Biochemist: How does an antibody grip a surface where small greasy patches lie among charged side chains and exposed loop backbone? The target is a GntR family transcriptional regulator from Amycolatopsis.

Target sequence: MASLNPDDPRAPFLQVAGGLRAAILSGEYAPGAQLPTYQELADSWGVAVNTAKSAVAHLREEGLVVIRHGKGSFVRTQPAEGDSAIRPEASGDERVWQAIAEIRKRLGEIERKLGEN

Starting antibody Fv: VH: EVQLVESGGGLVQPGGSLRLSCAASGFNIEYREMNWVRQAPGKGLEWVGEIEHIYNNYTTHYAESVKGRFTISRDDSKNSLYLQMNSLKTEDTAVYYCARLHLLLPAKGQPYTYGEPWGQGTTVTVSS VL: DIVMTQTPLSLSVTPGQPASISCKSSQSLQLSKRHTRLNWVLQKPGQSPQRLIYEASKRFSGVPDRFSGSGSGTDFTLKISRVEAEDVGVYYCMQDLKLPTFGQGTKLEIK

In silico complex, binder last:
């Protein structure tokens, strides 16, 4: 279920962006596909339309989505060659949560490895 | 060619513990919310809980009937989902399935192309 | 929790005849006017469950046209226009507006 988690301290638009990023990376939203409208995303996530807009804008800054005026938001078909060095920059809150998740993942892997020996 | 295979079921006494595993193939669970669903003998389906992907901080939710006793975890490097069951009760006797249940709104003009199979299930029996 | 109530709990149908299953929810399943969080799931004998319908009325690819879903708010219906032998099994409605819950199931048998 697409929904905000009240125990997650990230801003609502970052939580929405996280779910959309997962859909893009899994191929559920295929390259070139048109995303749901801002209103449909807002309804789906139980957020204000401006929150949905901010989430899509965040994904555009990350290079995952392009906006086509009068047509909507689309999953990028391929990374921009030569200028793909422009990495999307996560917000401070998102970077902290991503770092915590990665640390917990790595600790779990280390503990399993030590248990196997 | 999505496949989910559950394992780890067995016979356990009330108050005992058991850990179930679910191995996924044909898709990467790293990007997907995952669920456990159970079915008691001769009964209907009951949702047990869910775990979100890394991009939503692995957040978990549980049915009230199992909250505090069951823990869902995942190991994305092994493409696997787990259910730790503690303080088991006879009413926990069931076939346990792992599944992808959550559907986002589809992309425009791209309806879902298949219903993903659930696993075949693993049987847990809690009995004296 | 959102309670899902199915009727009937059992159906026995002559092949080629229609079947209809009702599902009522304890609260509205509308996420919006256009988005309804109601699914239909089939479990054939000896098999794992599989989804047939999402968003109350949308069929997954590969689900025969004889299956149709309808309804909004709290009242939903699954219809099979011409029941075939392969349609036997237990049909569940499931909501995913909140934490998922299932109806009790409706067992469909052939006379």

Structural biologist: It has to cover the nonpolar patches while leaving polar groups with partners or water. Every structure and effect on binding here is a computational prediction, not an experimental measurement. Numbering runs sequentially along each chain, with no antibody scheme.

Biochemist: What does light-chain L97F do?

Structural biologist: The calculation is indifferent, so the starting design remains the reference, our running best. In CDR-L3, leucine only grazes target Met1, and the larger aromatic ring does no more.

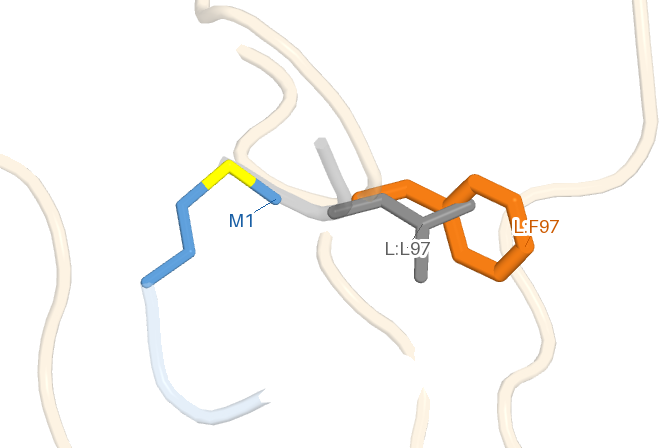
Light-chain L97F beside target Met1, with the old side chain gray, the new one orange and target residues blue. Each close-up shows one of several predicted models, with close polar atoms joined by dashes; the discussion ignores those that don't recur across predictions.

Biochemist: And light-chain H35F?

Structural biologist: It is favored by the calculation and becomes the reference. This CDR-L1 histidine hardly reaches target Glu40, whereas phenylalanine rests against target Asp43 and Ser44. A nonpolar ring may cover that helix better. However, the pose also shifts: heavy-chain Asn56 meets target Gly18, and heavy-chain His102 loses its hydrogen bond to the target's Met1 backbone. The benefit may not be purely local.

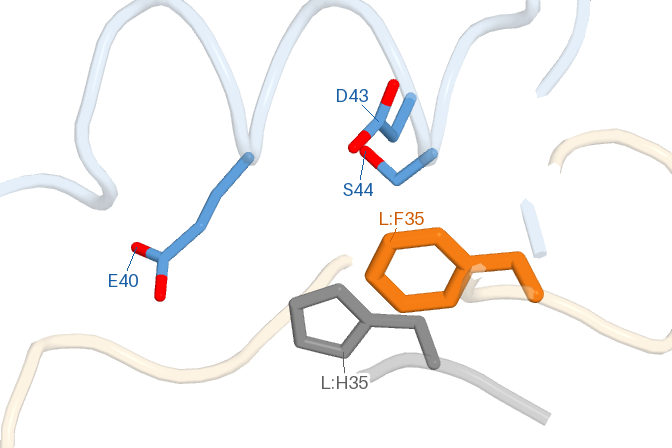
Light-chain H35F with target Glu40, Asp43 and Ser44.

Biochemist: What about heavy-chain Y58L?

Structural biologist: It comes out about level and is not kept. The CDR-H2 tyrosine lies against target Ala101 and Lys105, while leucine finds no lasting contact. That suggests this packing contributes little.

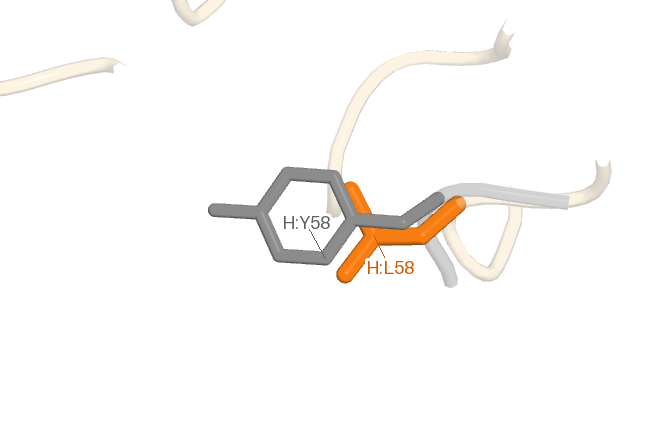
Heavy-chain Y58L, with the old binder overlaid on the new pose and no target residue near enough to draw.

Biochemist: How does heavy-chain Y112R fare?

Structural biologist: The prediction hardly moves, and the reference stands. Either side chain at this CDR-H3 position merely brushes target Met1, so the added charge has no evident partner.

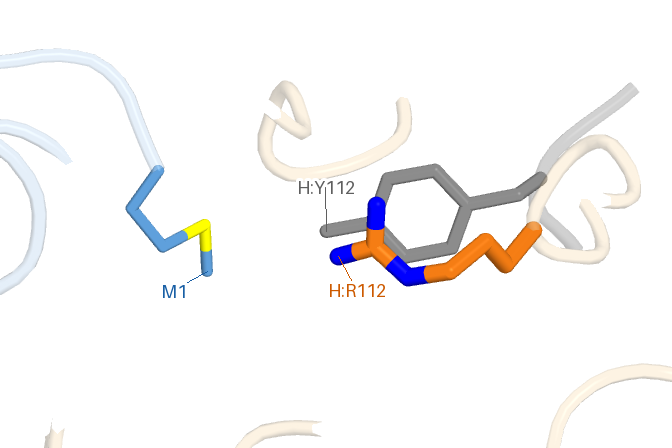
Heavy-chain Y112R beside target Met1.

Biochemist: What happens with heavy-chain Y55W?

Structural biologist: The calculation disfavors it, so tyrosine stays. In CDR-H2, both residues make a backbone hydrogen bond to target Arg10 and cover target Gly18, Arg21, Ala22 and Leu25. Tryptophan also reaches target Ile100 and Arg104, while heavy-chain Tyr58 leaves target Ala101. Perhaps the bulkier ring fits less comfortably, though the contacts alone do not explain the result.

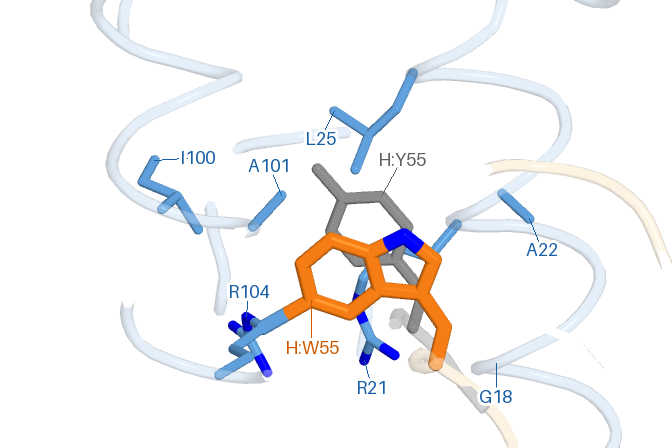
Heavy-chain Y55W among target Gly18, Arg21, Ala22, Leu25, Ile100, Ala101 and Arg104.

Biochemist: And light-chain R34F?

Structural biologist: It is roughly neutral and is set aside. The CDR-L1 arginine leans on target Asp43 and forms a salt bridge with it; phenylalanine only skims that residue. Pairing charges means stripping away some water, which may leave this bridge with little net value.

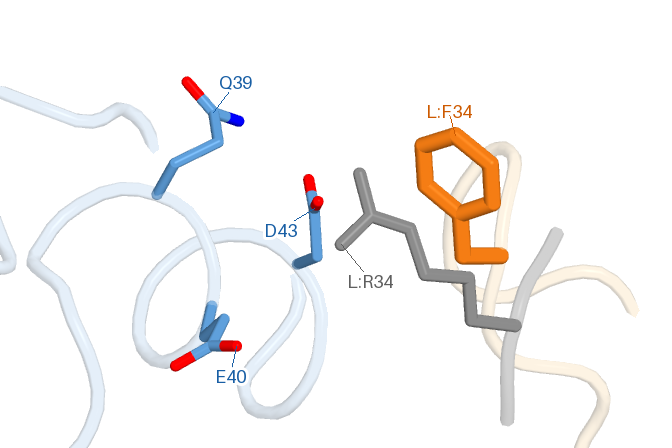
Light-chain R34F with target Gln39, Glu40 and Asp43.

Biochemist: What comes of heavy-chain L104T?

Structural biologist: The calculation has no clear preference, so leucine remains. In CDR-H3 it sits against target Ala23 and Trp45. Threonine instead hydrogen-bonds to target Glu28 and contacts target Tyr29, while light-chain Arg34 gains a salt bridge with target Glu40. The polar gains plausibly offset the lost hydrophobic packing.

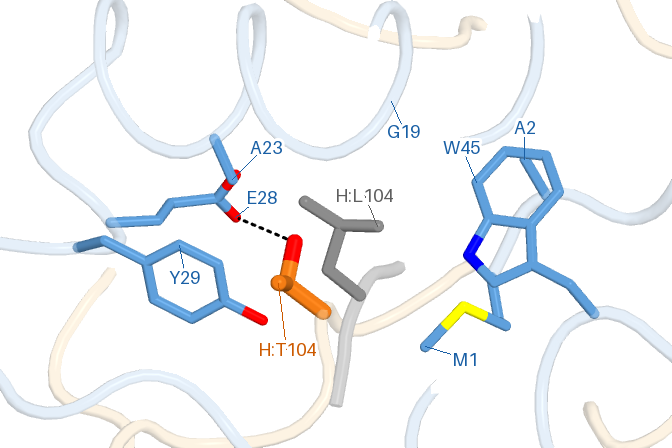
Heavy-chain L104T amid target residues including Ala23, Glu28, Tyr29 and Trp45.

Biochemist: And next door, heavy-chain L103Y?

Structural biologist: This design is favored and takes over as the reference. Leucine touches target Met1 and shares a backbone hydrogen bond with target Ala2. Tyrosine gives up that bond but packs against both residues, and heavy-chain Glu33 gains a hydrogen bond to the Met1 backbone. The broad ring may make a better seat for the target's amino terminus.

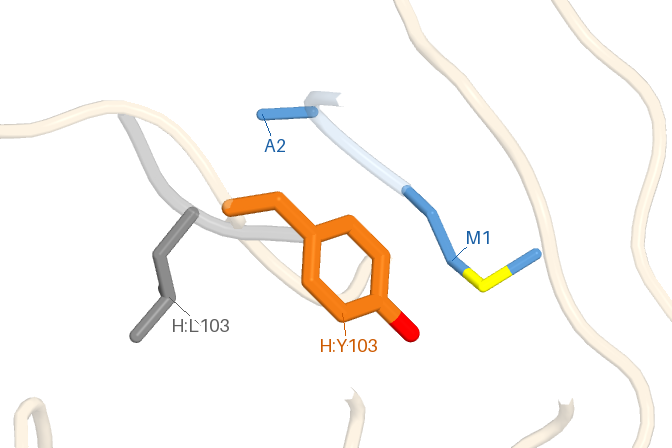
Heavy-chain L103Y with target Met1 and Ala2.

Biochemist: What does heavy-chain Y112R do in this background?

Structural biologist: Again the calculation sees little difference, and the edit is dropped. Neither residue holds a contact with the target. Elsewhere, heavy-chain Asn57, Thr59 and His61 gain contacts and heavy-chain Glu33 loses its hydrogen bond, with no apparent net effect.

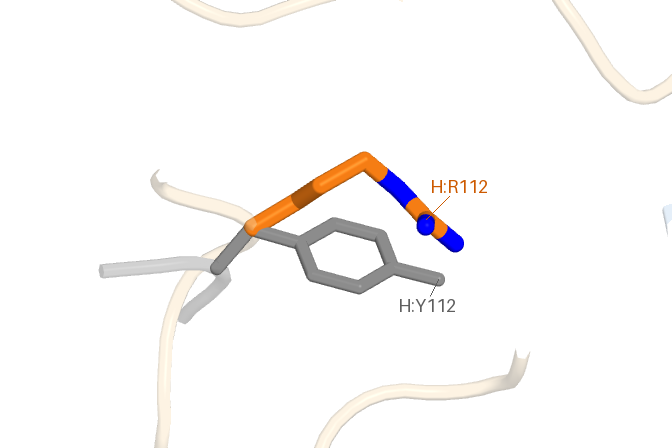
Heavy-chain Y112R, with no target residue close enough to show.

Biochemist: How about heavy-chain E33V/H102D?

Structural biologist: The pair roughly ties with the reference and is not adopted. Valine in CDR-H1 cannot make glutamate's hydrogen bond to the target's Met1 backbone. In CDR-H3, histidine's faint contact with target Glu28 gives way to aspartate's faint contact with Met1. The edits could each be neutral, or could cancel.

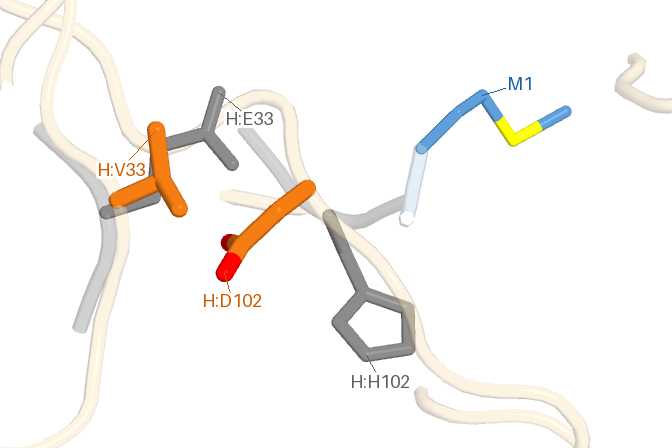
Heavy-chain E33V/H102D near target Met1, with the old binder overlaid on the new pose.

Biochemist: And light-chain L31I/D96S?

Structural biologist: The calculation favors this design, and both edits enter the reference. In CDR-L1, leucine contacts target Ser44 and Gly46, whereas isoleucine contacts target Asp43 and Ser44. In CDR-L3, aspartate grazes target Met1, and serine makes no stable contact. Heavy-chain Arg32 and Glu52 gain hydrogen bonds to the target's backbone, while salt bridges to target Glu28 and Glu40 disappear. A better fit on the helix or removal of a charge might help, but neither edit can be credited alone.

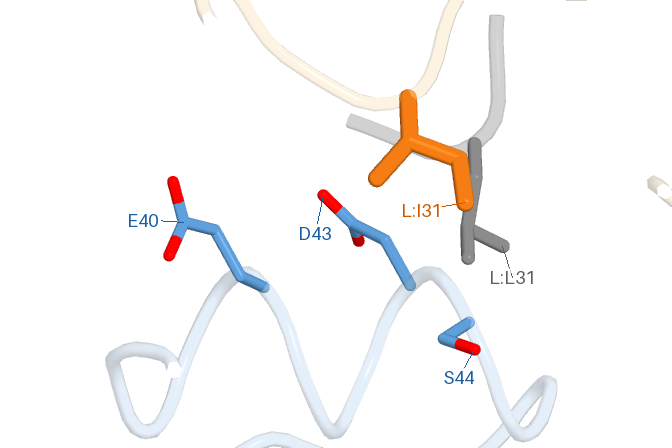
Light-chain L31I with target Glu40, Asp43 and Ser44, the old binder superimposed on the new pose.

Biochemist: What about heavy-chain Y103N/L105G?

Structural biologist: It is strongly disfavored, and the reference holds. Asparagine still touches target Met1, as tyrosine does. Leucine, however, covers target Pro36, Glu40 and Ser44 and hydrogen-bonds through its backbone to target Tyr29, while glycine scarcely meets Tyr29. Losing that side chain may empty a hydrophobic contact and loosen CDR-H3, although the pair does not separate this from losing the aromatic ring.

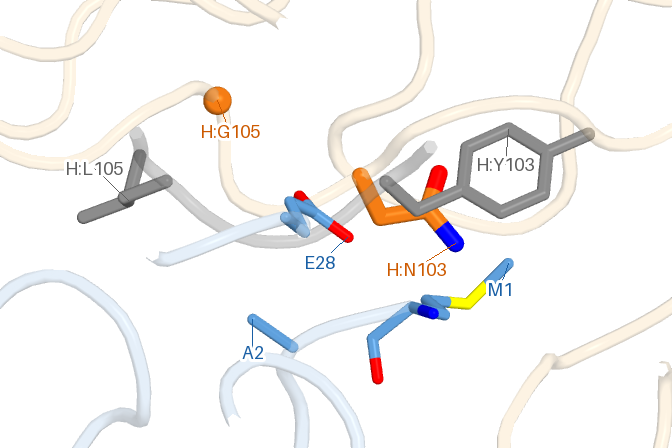
Heavy-chain Y103N/L105G with target Met1, Ala2 and Glu28, the old binder overlaid on the new pose.

Biochemist: How does heavy-chain N57W turn out?

Structural biologist: It is disfavored by the calculation and left behind. The CDR-H2 asparagine lightly touches target Asp8 and Arg10. Tryptophan spreads across those and target Pro9, Trp97, Ile100, Ala101 and Arg104. Meanwhile, heavy-chain Asn56 trades its hydrogen bonds to target Arg10 and the Gln15 backbone for bonding to the target's Gly19 backbone. Disturbing that neighbor may cost more than the ring gains.

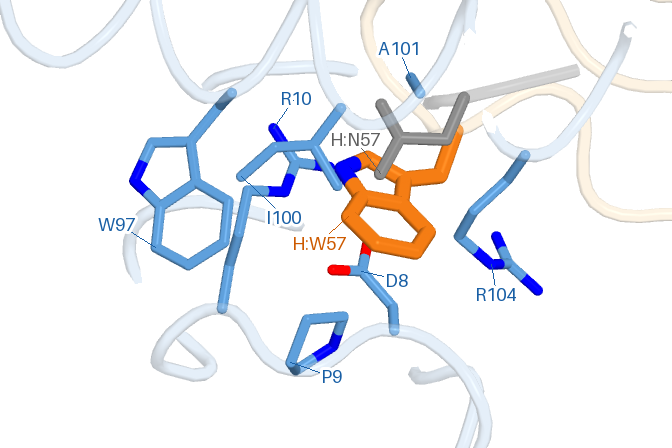
Heavy-chain N57W with target Asp8, Pro9, Arg10, Trp97, Ile100, Ala101 and Arg104, the old binder superimposed on the new pose.

Biochemist: And heavy-chain Y114F?

Structural biologist: The calculation disfavors it, leaving the reference unchanged. This CDR-H3 tyrosine rests on target Glu28, but phenylalanine has no persistent contact. Heavy-chain Arg32 also loses its packing and hydrogen bond at target Ser26. A ring without its hydroxyl may suit these polar surroundings poorly.

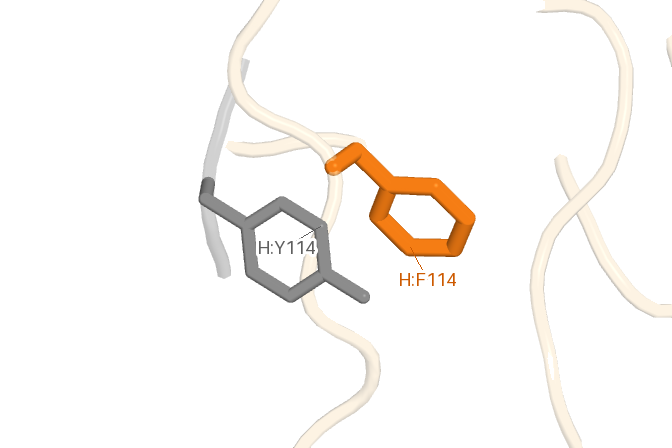
Heavy-chain Y114F, with the old binder overlaid on the new pose and no target residue within drawing range.

Biochemist: What about heavy-chain Y114G?

Structural biologist: That edit is favored and joins the reference. Glycine also gives up tyrosine's contact with target Glu28, but other parts of the loop engage. Heavy-chain His102 hydrogen-bonds to Glu28, heavy-chain Thr113 bonds to the target's Gly27 backbone, and heavy-chain Lys108 meets target Pro36. Removing the ring may let CDR-H3 settle, whereas phenylalanine keeps the bulk without the contact.

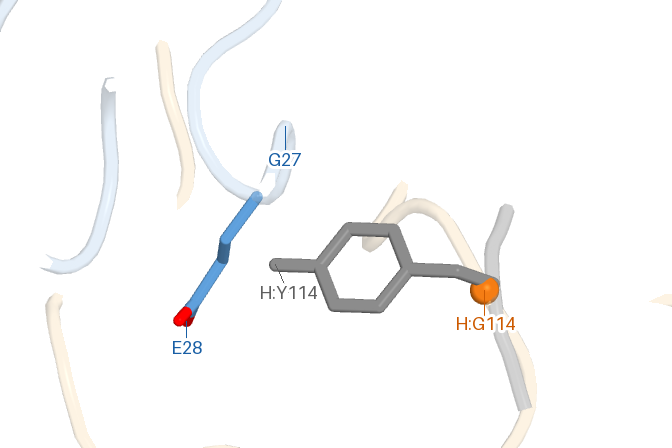
Heavy-chain Y114G with target Gly27 and Glu28.

Biochemist: Which design is best overall?

Structural biologist: The one combining light-chain L31I/H35F/D96S with heavy-chain L103Y/Y114G. The calculation strongly favors it over the start, and its interface is predicted with confidence.

Final sequence: VH: EVQLVESGGGLVQPGGSLRLSCAASGFNIEYREMNWVRQAPGKGLEWVGEIEHIYNNYTTHYAESVKGRFTISRDDSKNSLYLQMNSLKTEDTAVYYCARLHYLLPAKGQPYTGGEPWGQGTTVTVSS VL: DIVMTQTPLSLSVTPGQPASISCKSSQSLQISKRFTRLNWVLQKPGQSPQRLIYEASKRFSGVPDRFSGSGSGTDFTLKISRVEAEDVGVYYCMQSLKLPTFGQGTKLEIK

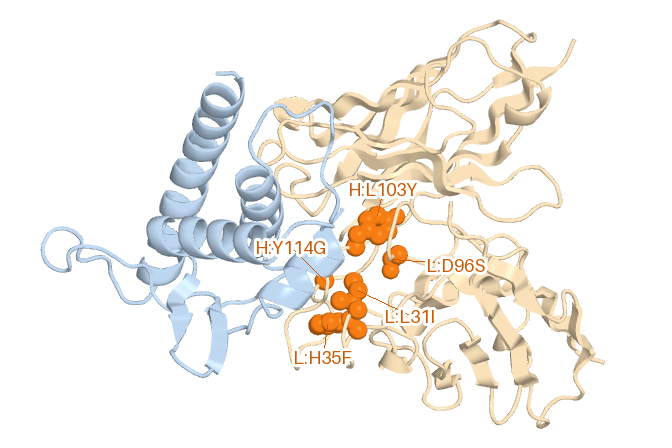
The final complex, with the target pale blue, the binder pale orange and side chains that differ from the start as orange spheres.

Biochemist: So what does this target want from a binder?

Structural biologist: The predictions favor nonpolar packing bordered by hydrogen bonds. Around target Pro36, Glu40 and Ser44, that means aliphatic heavy-chain Leu105 and light-chain Ile31 beside aromatic light-chain Phe35. Target Met1 takes the ring of heavy-chain Tyr103, with heavy-chain Glu33 and Glu52 bonding to its backbone. The target helix from Gly18 to Leu25 takes heavy-chain Tyr55, with small, polar Asn56 alongside. Glycine is preferred at heavy-chain position 114, apparently helping its loop reach target Gly27 and Glu28.

The predictions argue against tryptophan at heavy-chain positions 55 and 57, phenylalanine at 114, and shrinking 103 and 105 together. Touching more of this target is not enough, so judge each side chain by what its neighbors gain or lose as well.